The target is YtkD, a putative 8-oxo-dGTP diphosphatase from Bacillales. Its binding site joins a loop to a neighbouring helical stretch and a short piece of strand.

Target sequence: MFTYKDRAGQRVDLFWEKDRAGMKPTHVIVAALDGGRWLMTVHPGRGLEWPGGKAEPGETIEQAAVREVYEETGITAGNFTFVADYVVHADPPFCKRVFAADILSADENFPLRETEGAAYLAESDWEKSAANLSRHMSDEGMDRIRKKVLADERRRNN

The binder is a 120-residue nanobody that starts as: DVQLVESGGGLVQAGGSLRLSCAASGFTFREARMYWGRQAPGKGREWVSFIMAFTDIKAYASSVKGRFTISRDNAKNTLYLQMNNLKPEDTALYYCAKFNSDDYDDTLSWGQGTQVTVSS

This is the structural model for those sequences.
Amino acid sequence: MFTYKDRAGQRVDLFWEKDRAGMKPTHVIVAALDGGRWLMTVHPGRGLEWPGGKAEPGETIEQAAVREVYEETGITAGNFTFVADYVVHADPPFCKRVFAADILSADENFPLRETEGAAYLAESDWEKSAANLSRHMSDEGMDRIRKKVLADERRRNN
Amino acid sequence: DVQLVESGGGLVQAGGSLRLSCAASGFTFREARMYWGRQAPGKGREWVSFIMAFTDIKAYASSVKGRFTISRDNAKNTLYLQMNNLKPEDTALYYCAKFNSDDYDDTLSWGQGTQVTVSS
Repeated sequence: MFTYKDRAGQRVDLFWEKDRAGMKPTHVIVAALDGGRWLMTVHPGRGLEWPGGKAEPGETIEQAAVREVYEETGITAGNFTFVADYVVHADPPFCKRVFAADILSADENFPLRETEGAAYLAESDWEKSAANLSRHMSDEGMDRIRKKVLADERRRNN
Repeated sequence: DVQLVESGGGLVQAGGSLRLSCAASGFTFREARMYWGRQAPGKGREWVSFIMAFTDIKAYASSVKGRFTISRDNAKNTLYLQMNNLKPEDTALYYCAKFNSDDYDDTLSWGQGTQVTVSS
């Protein structure tokens, strides 16, 4: 477990093992890495962030991951692997599940509404692009999550 | 002080082209996320395009995608908008903007605007 404060000053507890948070995840984040590049949602107001969102009624957290990535980017992601759960101590508190994922296909004809699409951010550009990231992508917990996904990917490819 | 000065607007026939420029000063241009926005008569200001710093990531509103191209010249501290196949619906005051992020807020610093009028 790792505990820190986010950019809003809220306490966050980060769990590296599934189902240790003491609450069910209601939100998802998908960290999809392809060829050294991160799949990002391009939001005109907030900037670059990993795809994600709240699960809908009757939806598993895995179903929410598939749906949120597709809705935001037109990308079909798959082969989801657990990375972390984190609890945001808001009022009320909630849990987000972080998956790593592979990019399976792209729907070039998907009509995007407000975000105008996906972008790929190379890992080698991450630090110099800090001003392009949304606020929650640039906190200490998200940095640890990113590094874990990179380390796991290196092990998979050896 | 952030200063953004737009130019290159004017009257153009439908189907025509214009290139807008935004001269920037008072900040480190090459490190800034930059925007174009527009405001049509009687309407609110809407987002048109933005370009990130340090990468080639760009985005466009659906109404202009495929017709408009945002670019930047970091050596000249200048932001550009190439507008092709202009339509009467593109008539608006066009604004350049710089993204600001501090510990409390994300905001935009806007220029004064340059008028684009597209006639039938």

All structures and effects on binding are computational predictions, and none is measured. Numbering is sequential along each chain and follows no antibody scheme.

The first step combines I57F in CDR2 with D102W and D103Q in CDR3. Binder Ile57 rests against target Leu48 and Ala119, the Asp102 backbone hydrogen-bonds to target Arg135, and Asp103 grazes target Arg7 and Arg135. Given these substitutions, the model expects greatly diminished binding. No reliable complex emerges, so the loss cannot be traced to any one change, and the starting design stays.

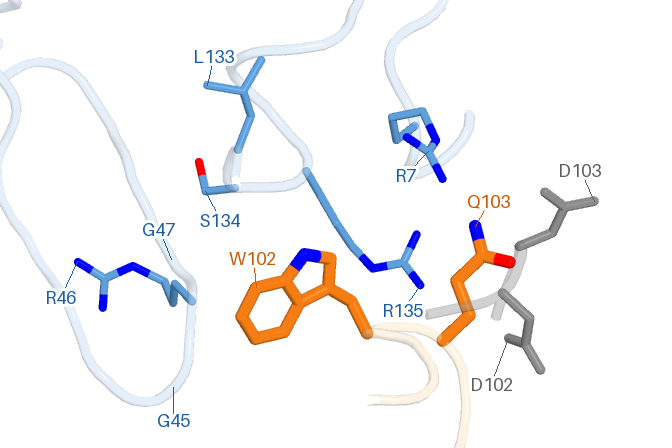
D102W and D103Q are overlaid on the earlier pose near target Arg7 and Arg135, with old side chains gray, new ones orange and target residues blue. Throughout, dashed lines are the polar contacts of just the one model drawn; the description keeps to bonds found in a majority of the models.

R33N alters a CDR1 arginine that hydrogen-bonds to the backbone of target Ala131 and Asn132 and leans on the latter. The variant is predicted to bind far less strongly than the start, and its placement is uncertain. Asparagine is also a hydrogen-bond donor, but probably lacks the reach or charge needed here.

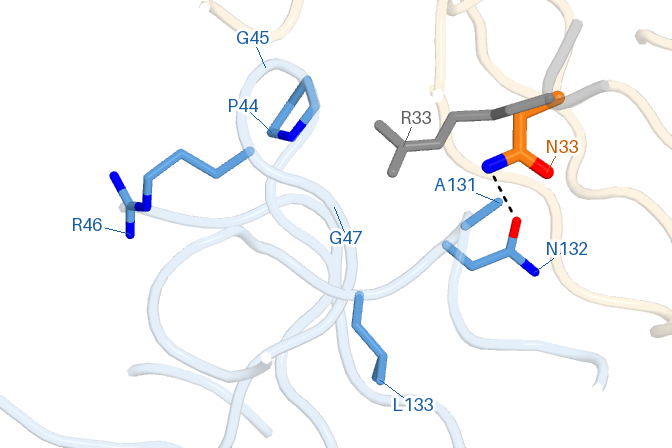
R33N is shown beside target Gly45, Ala131 and Asn132.

The next step joins R33A with Y35F and F54G. Alongside the Arg33 contacts, binder Tyr35 lies against target Pro44 and bonds to its backbone, while Phe54 covers target Lys128. Predicted affinity falls sharply, leaving no dependable pose. Losing the guanidinium, the hydroxyl or the ring could each contribute.

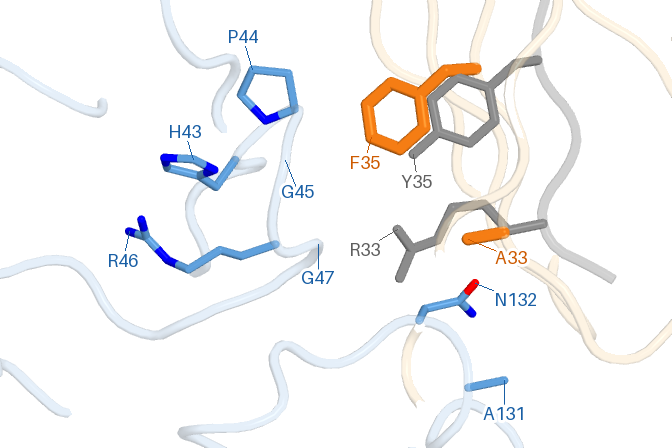
R33A and Y35F are shown with target Pro44, Ala131 and Asn132.

I57P replaces the binder side chain that meets target Leu48 and Ala119. The computed interface is much worse than that of the start, and the binder cannot be placed with confidence. Proline may both uncover this nonpolar patch and distort the CDR2 backbone.

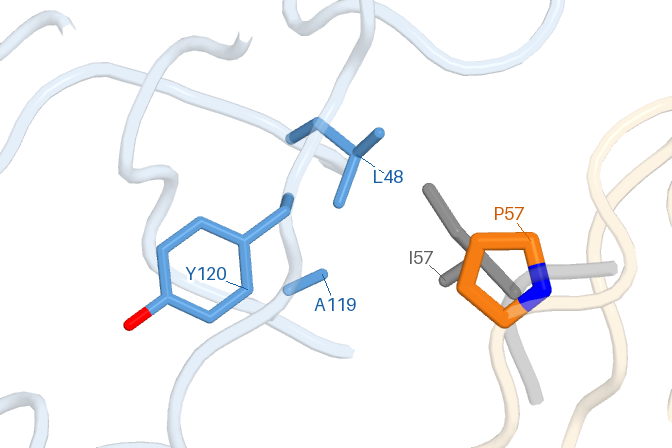
I57P is shown next to target Leu48, Ala119 and Tyr120.

D105Y changes a CDR3 residue whose backbone hydrogen-bonds to target Arg135. It is predicted to make the binder neither tighter nor looser, and is not kept. The tyrosine only brushes Arg135, which suggests that the original bond contributes little.

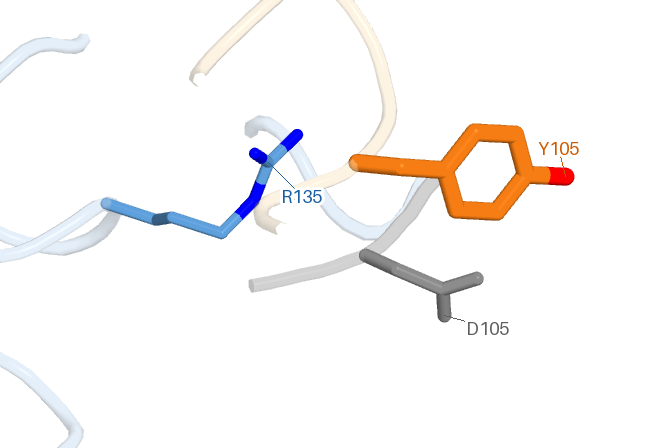
D105Y is shown beside target Arg135.

R33L and Y35L put leucines at the two CDR1 positions that bond to the target backbone at Ala131, Asn132 and Pro44. One would expect this variant to bind far more weakly than the start. No trustworthy pose is found, plausibly because leucine side chains cannot supply these hydrogen bonds.

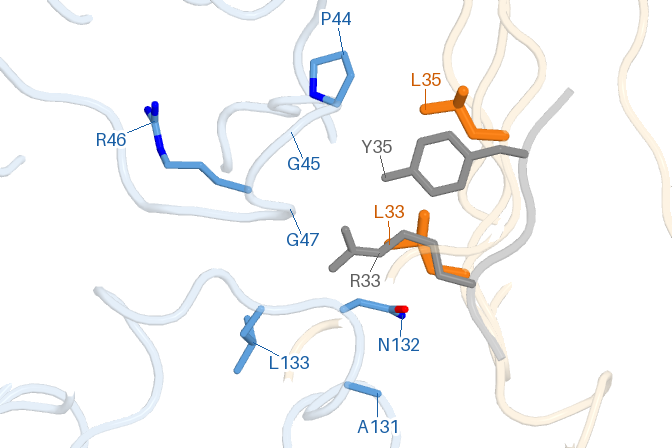
R33L and Y35L are shown near target Pro44, Ala131 and Asn132.

T55V exchanges a hydroxyl for a methyl group in CDR2, where the threonine lightly touches target Leu121, Asp125, Ser129 and Asn132. Given T55V, the model expects improved binding, and the substitution is carried forward. Val55 settles against target Asp125, so a nonpolar side chain of the same shape seems to fit this helix face better.

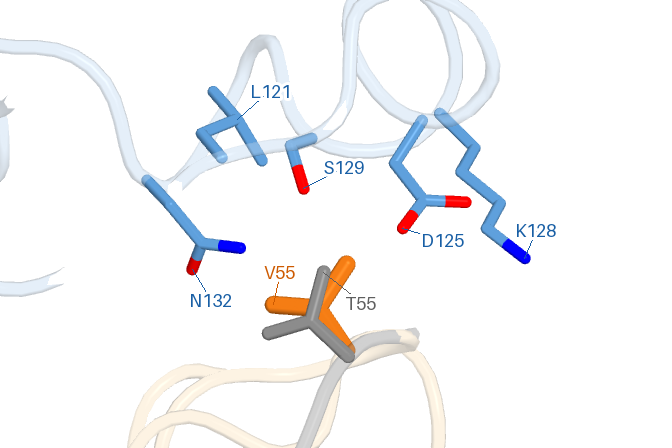
T55V is shown among target Leu121, Asp125, Lys128 and Ser129.

The following step pairs A32Y in CDR1 with F99H in CDR3. Binder Ala32 has no lasting target contact, and Phe99 skims target Gly45 and Ala131. The variant is predicted to bind more strongly than the best design so far, and both substitutions are kept. Neither new residue adds a contact, but binder Tyr104 now lies against target Arg7, Ala8 and Arg135. Meanwhile, Arg33 eases off target Asn132, and Asp102 loses its backbone bond to target Arg135. The benefit may come indirectly, through a rearranged CDR3, and cannot be assigned to either substitution.

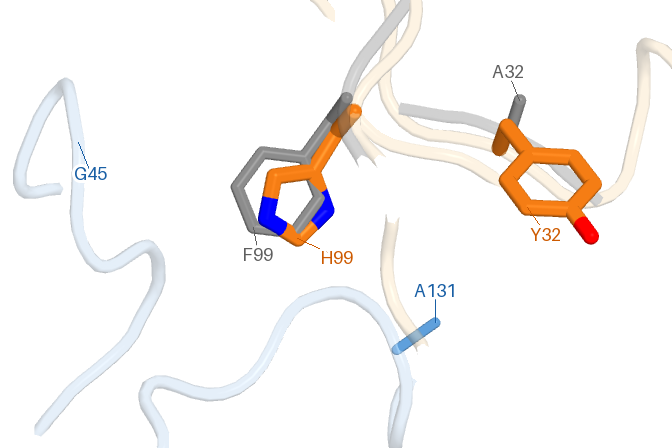
F99H and A32Y are shown with target Gly45 and Ala131.

V55S and Y104G shrink two binder side chains. Val55 contacts target Asp125, while Tyr104 contacts target Arg7, Ala8 and Arg135 and bonds to the Ala8 backbone. Predicted affinity falls steeply. Ser55 only grazes target Asn132, and Gly104 offers just a backbone hydrogen bond to target Arg135. Lost packing at either position could be responsible.

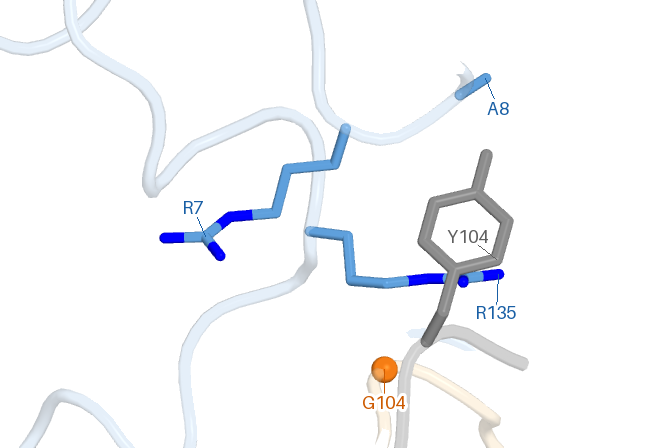
Y104G is shown near target Arg7, Ala8 and Arg135.

Another step combines R33N with Y104G. Binder Arg33 now sits loosely between the target's Gly45 loop and Asn132, while Tyr104 has the contacts just described. The computed interface is far worse than that of the best design so far. The binder shifts, with Asn33 bonding to the target Asn132 backbone and Gly104 scarcely reaching the target. Binder Tyr35 moves its hydrogen bond from target Pro44 to Gly47, Phe50 leaves Pro44, and Glu31 replaces Ala53 in bonding to target Asn132. The new contacts apparently do not make up for the old ones.

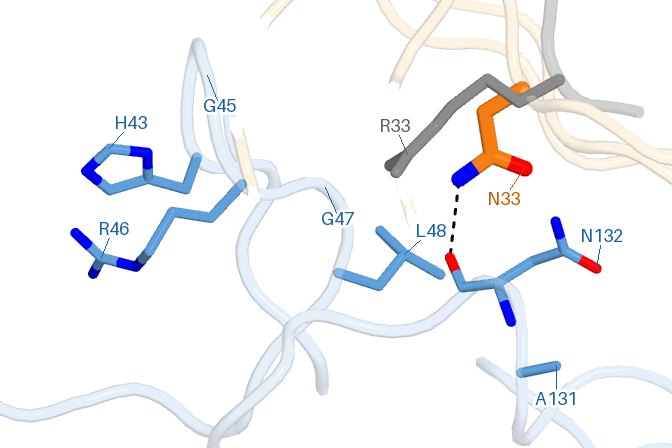
R33N is shown with target Gly47, Ala131 and Asn132.

R33E and H99Q reverse the charge at binder position 33 and replace a histidine, both in light contact with target Gly45 and Ala131. The pair is predicted to make a much looser binder, with no settled pose. A carboxylate probably suits the nearby backbone carbonyls poorly, although H99Q may also matter.

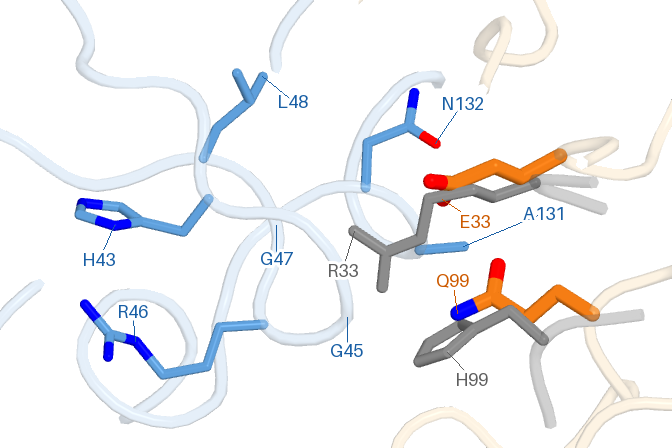
R33E and H99Q are shown near target Gly45, Ala131 and Asn132.

F54N, D103P and L108F come together. Binder Phe54 rests on target Lys128, whereas Asp103 and Leu108 in CDR3 have no steady partner. One would expect this variant to bind more tightly than the best design so far, and all three substitutions are carried forward. Asn54 keeps the Lys128 contact and adds a hydrogen bond to its backbone. Pro103 brushes target Arg135, and Phe108 brushes target Pro44 and Gly45. Binder Arg33 returns to target Asn132, while Ile57 leaves target Leu48 and Tyr104 leaves target Arg7 and Ala8. The added bond or a stiffer CDR3 might explain the gain, but neither is tested alone.

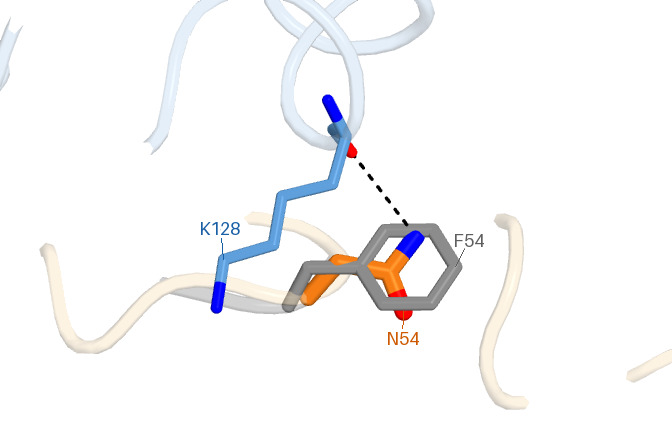
F54N is shown beside target Lys128.

D106W replaces a CDR3 aspartate that touches target Gly45 and forms a salt bridge with target Arg135. Given D106W, the model expects greatly diminished binding. The tryptophan lies against target Ser134 and Arg135, and binder Ser101 gains contact with target Ala131, but the salt bridge and the bond from Arg33 to target Gly45 disappear. Extra bulk appears to be a poor exchange for these polar interactions.

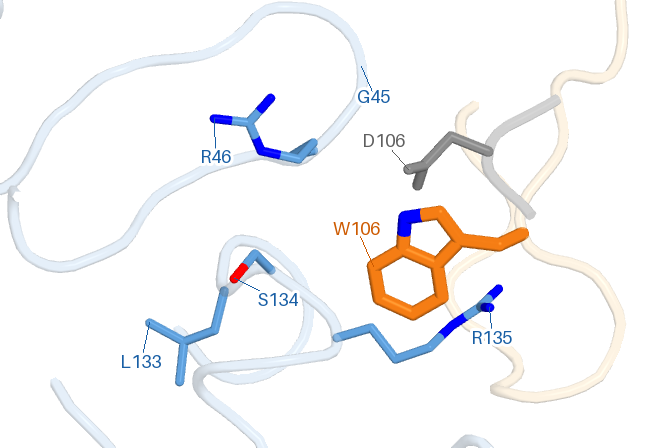
D106W is shown with target Gly45, Ser134 and Arg135.

R33I removes the binder arginine that now links the backbones of target Gly45 and Ala131 and rests on Asn132. The variant is predicted to bind far less strongly than the best design so far, and has no reliable placement. A short, branched hydrocarbon presumably cannot bridge the loop and the helix.

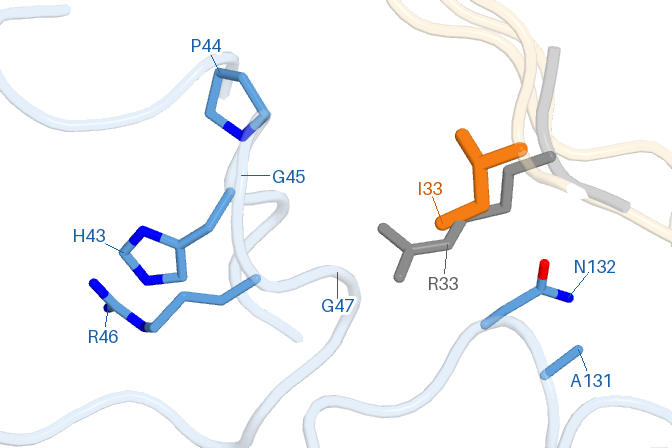
R33I is shown near target Gly45, Ala131 and Asn132.

R33S is next combined with M52Y and A59H. Beside the Arg33 bridge, binder Met52 nestles against target Leu48 and Asn132, and Ala59 grazes target Val42 and Thr115. Predicted affinity drops sharply, and the pose is unresolved. Losing the arginine may be enough to explain this, so little can be concluded about the two larger CDR2 residues.

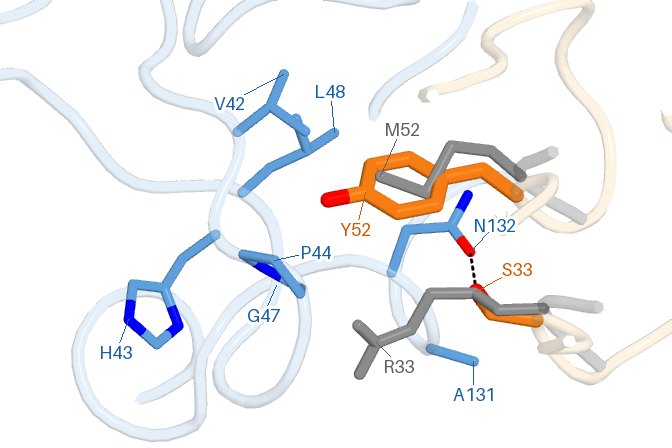
M52Y and R33S are shown with target Leu48, Ala131 and Asn132.

I57W, A59Q and D106E enlarge three binder residues. Ile57 contacts target Ala119, Ala59 lies near target Val42 and Thr115, and Asp106 pairs with target Arg135. The computed interface is much worse than that of the best design so far, with no convincing complex. Crowding in CDR2 and a misaligned salt bridge are both possible causes.

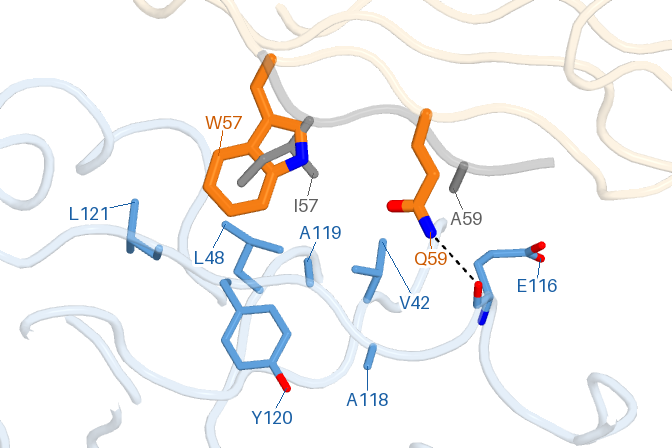
I57W and A59Q are shown near target Val42, Leu48 and Ala119.

D105Y is tried again in the current design, where binder Asp105 has only a glancing contact with target Arg135. It is predicted to leave binding about the same and is not adopted. The tyrosine touches Arg135 just as lightly, consistent with a position at the edge of the interface.

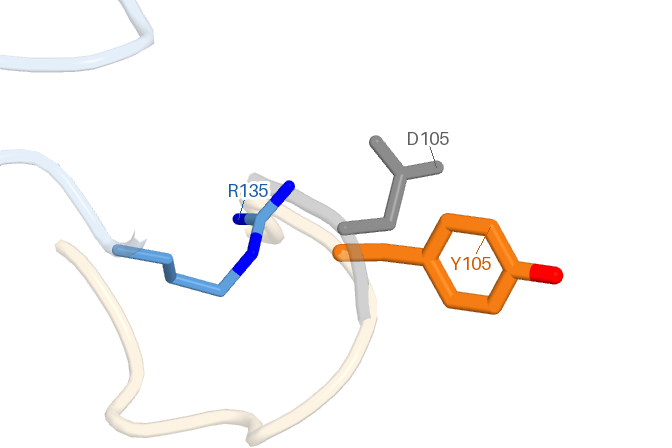
D105Y is shown next to target Arg135.

The best design overall carries A32Y, F54N, T55V, F99H, D103P and L108F. It is predicted to bind far better than the start, although confidence in its modelled interface is only moderate.

Final sequence: DVQLVESGGGLVQAGGSLRLSCAASGFTFREYRMYWGRQAPGKGREWVSFIMANVDIKAYASSVKGRFTISRDNAKNTLYLQMNNLKPEDTALYYCAKHNSDPYDDTFSWGQGTQVTVSS

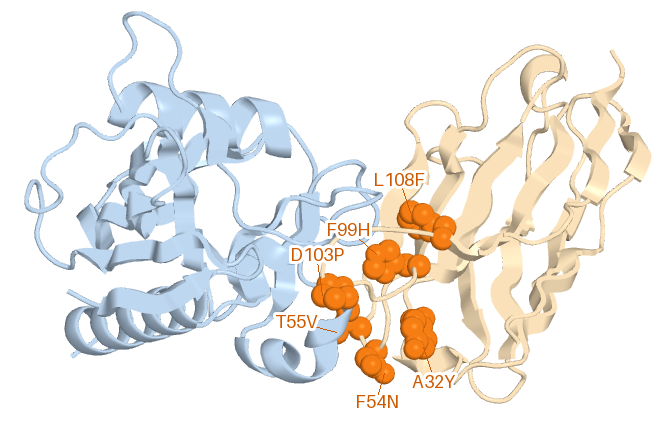
The final complex is shown with the target pale blue, the binder pale orange and side chains that differ from the start as orange spheres.

For this target, the predictions favor a binder that hydrogen-bonds to exposed backbone on both the loop and the helix. Binder Arg33 spans target Gly45 and Ala131, Tyr35 holds target Pro44, and Asn54 reaches target Lys128. Around these bonds, binder Trp47 and Phe50 cover target Pro44, Met52 meets target Leu48 and Asn132, and the compact, nonpolar Val55 and Ile57 fit the helix and the strand. Binder Asp106 supplies the negative charge for target Arg135, while position 105 accepts either aspartate or tyrosine.

The predictions argue most consistently against replacing binder Arg33, since every variant lacking it fares far worse. They also disfavor proline at 57 and tryptophan at 106. Aromatic residues at 57, glycine at 104 and loss of Tyr35 are suspect as well, though each is seen only alongside other substitutions.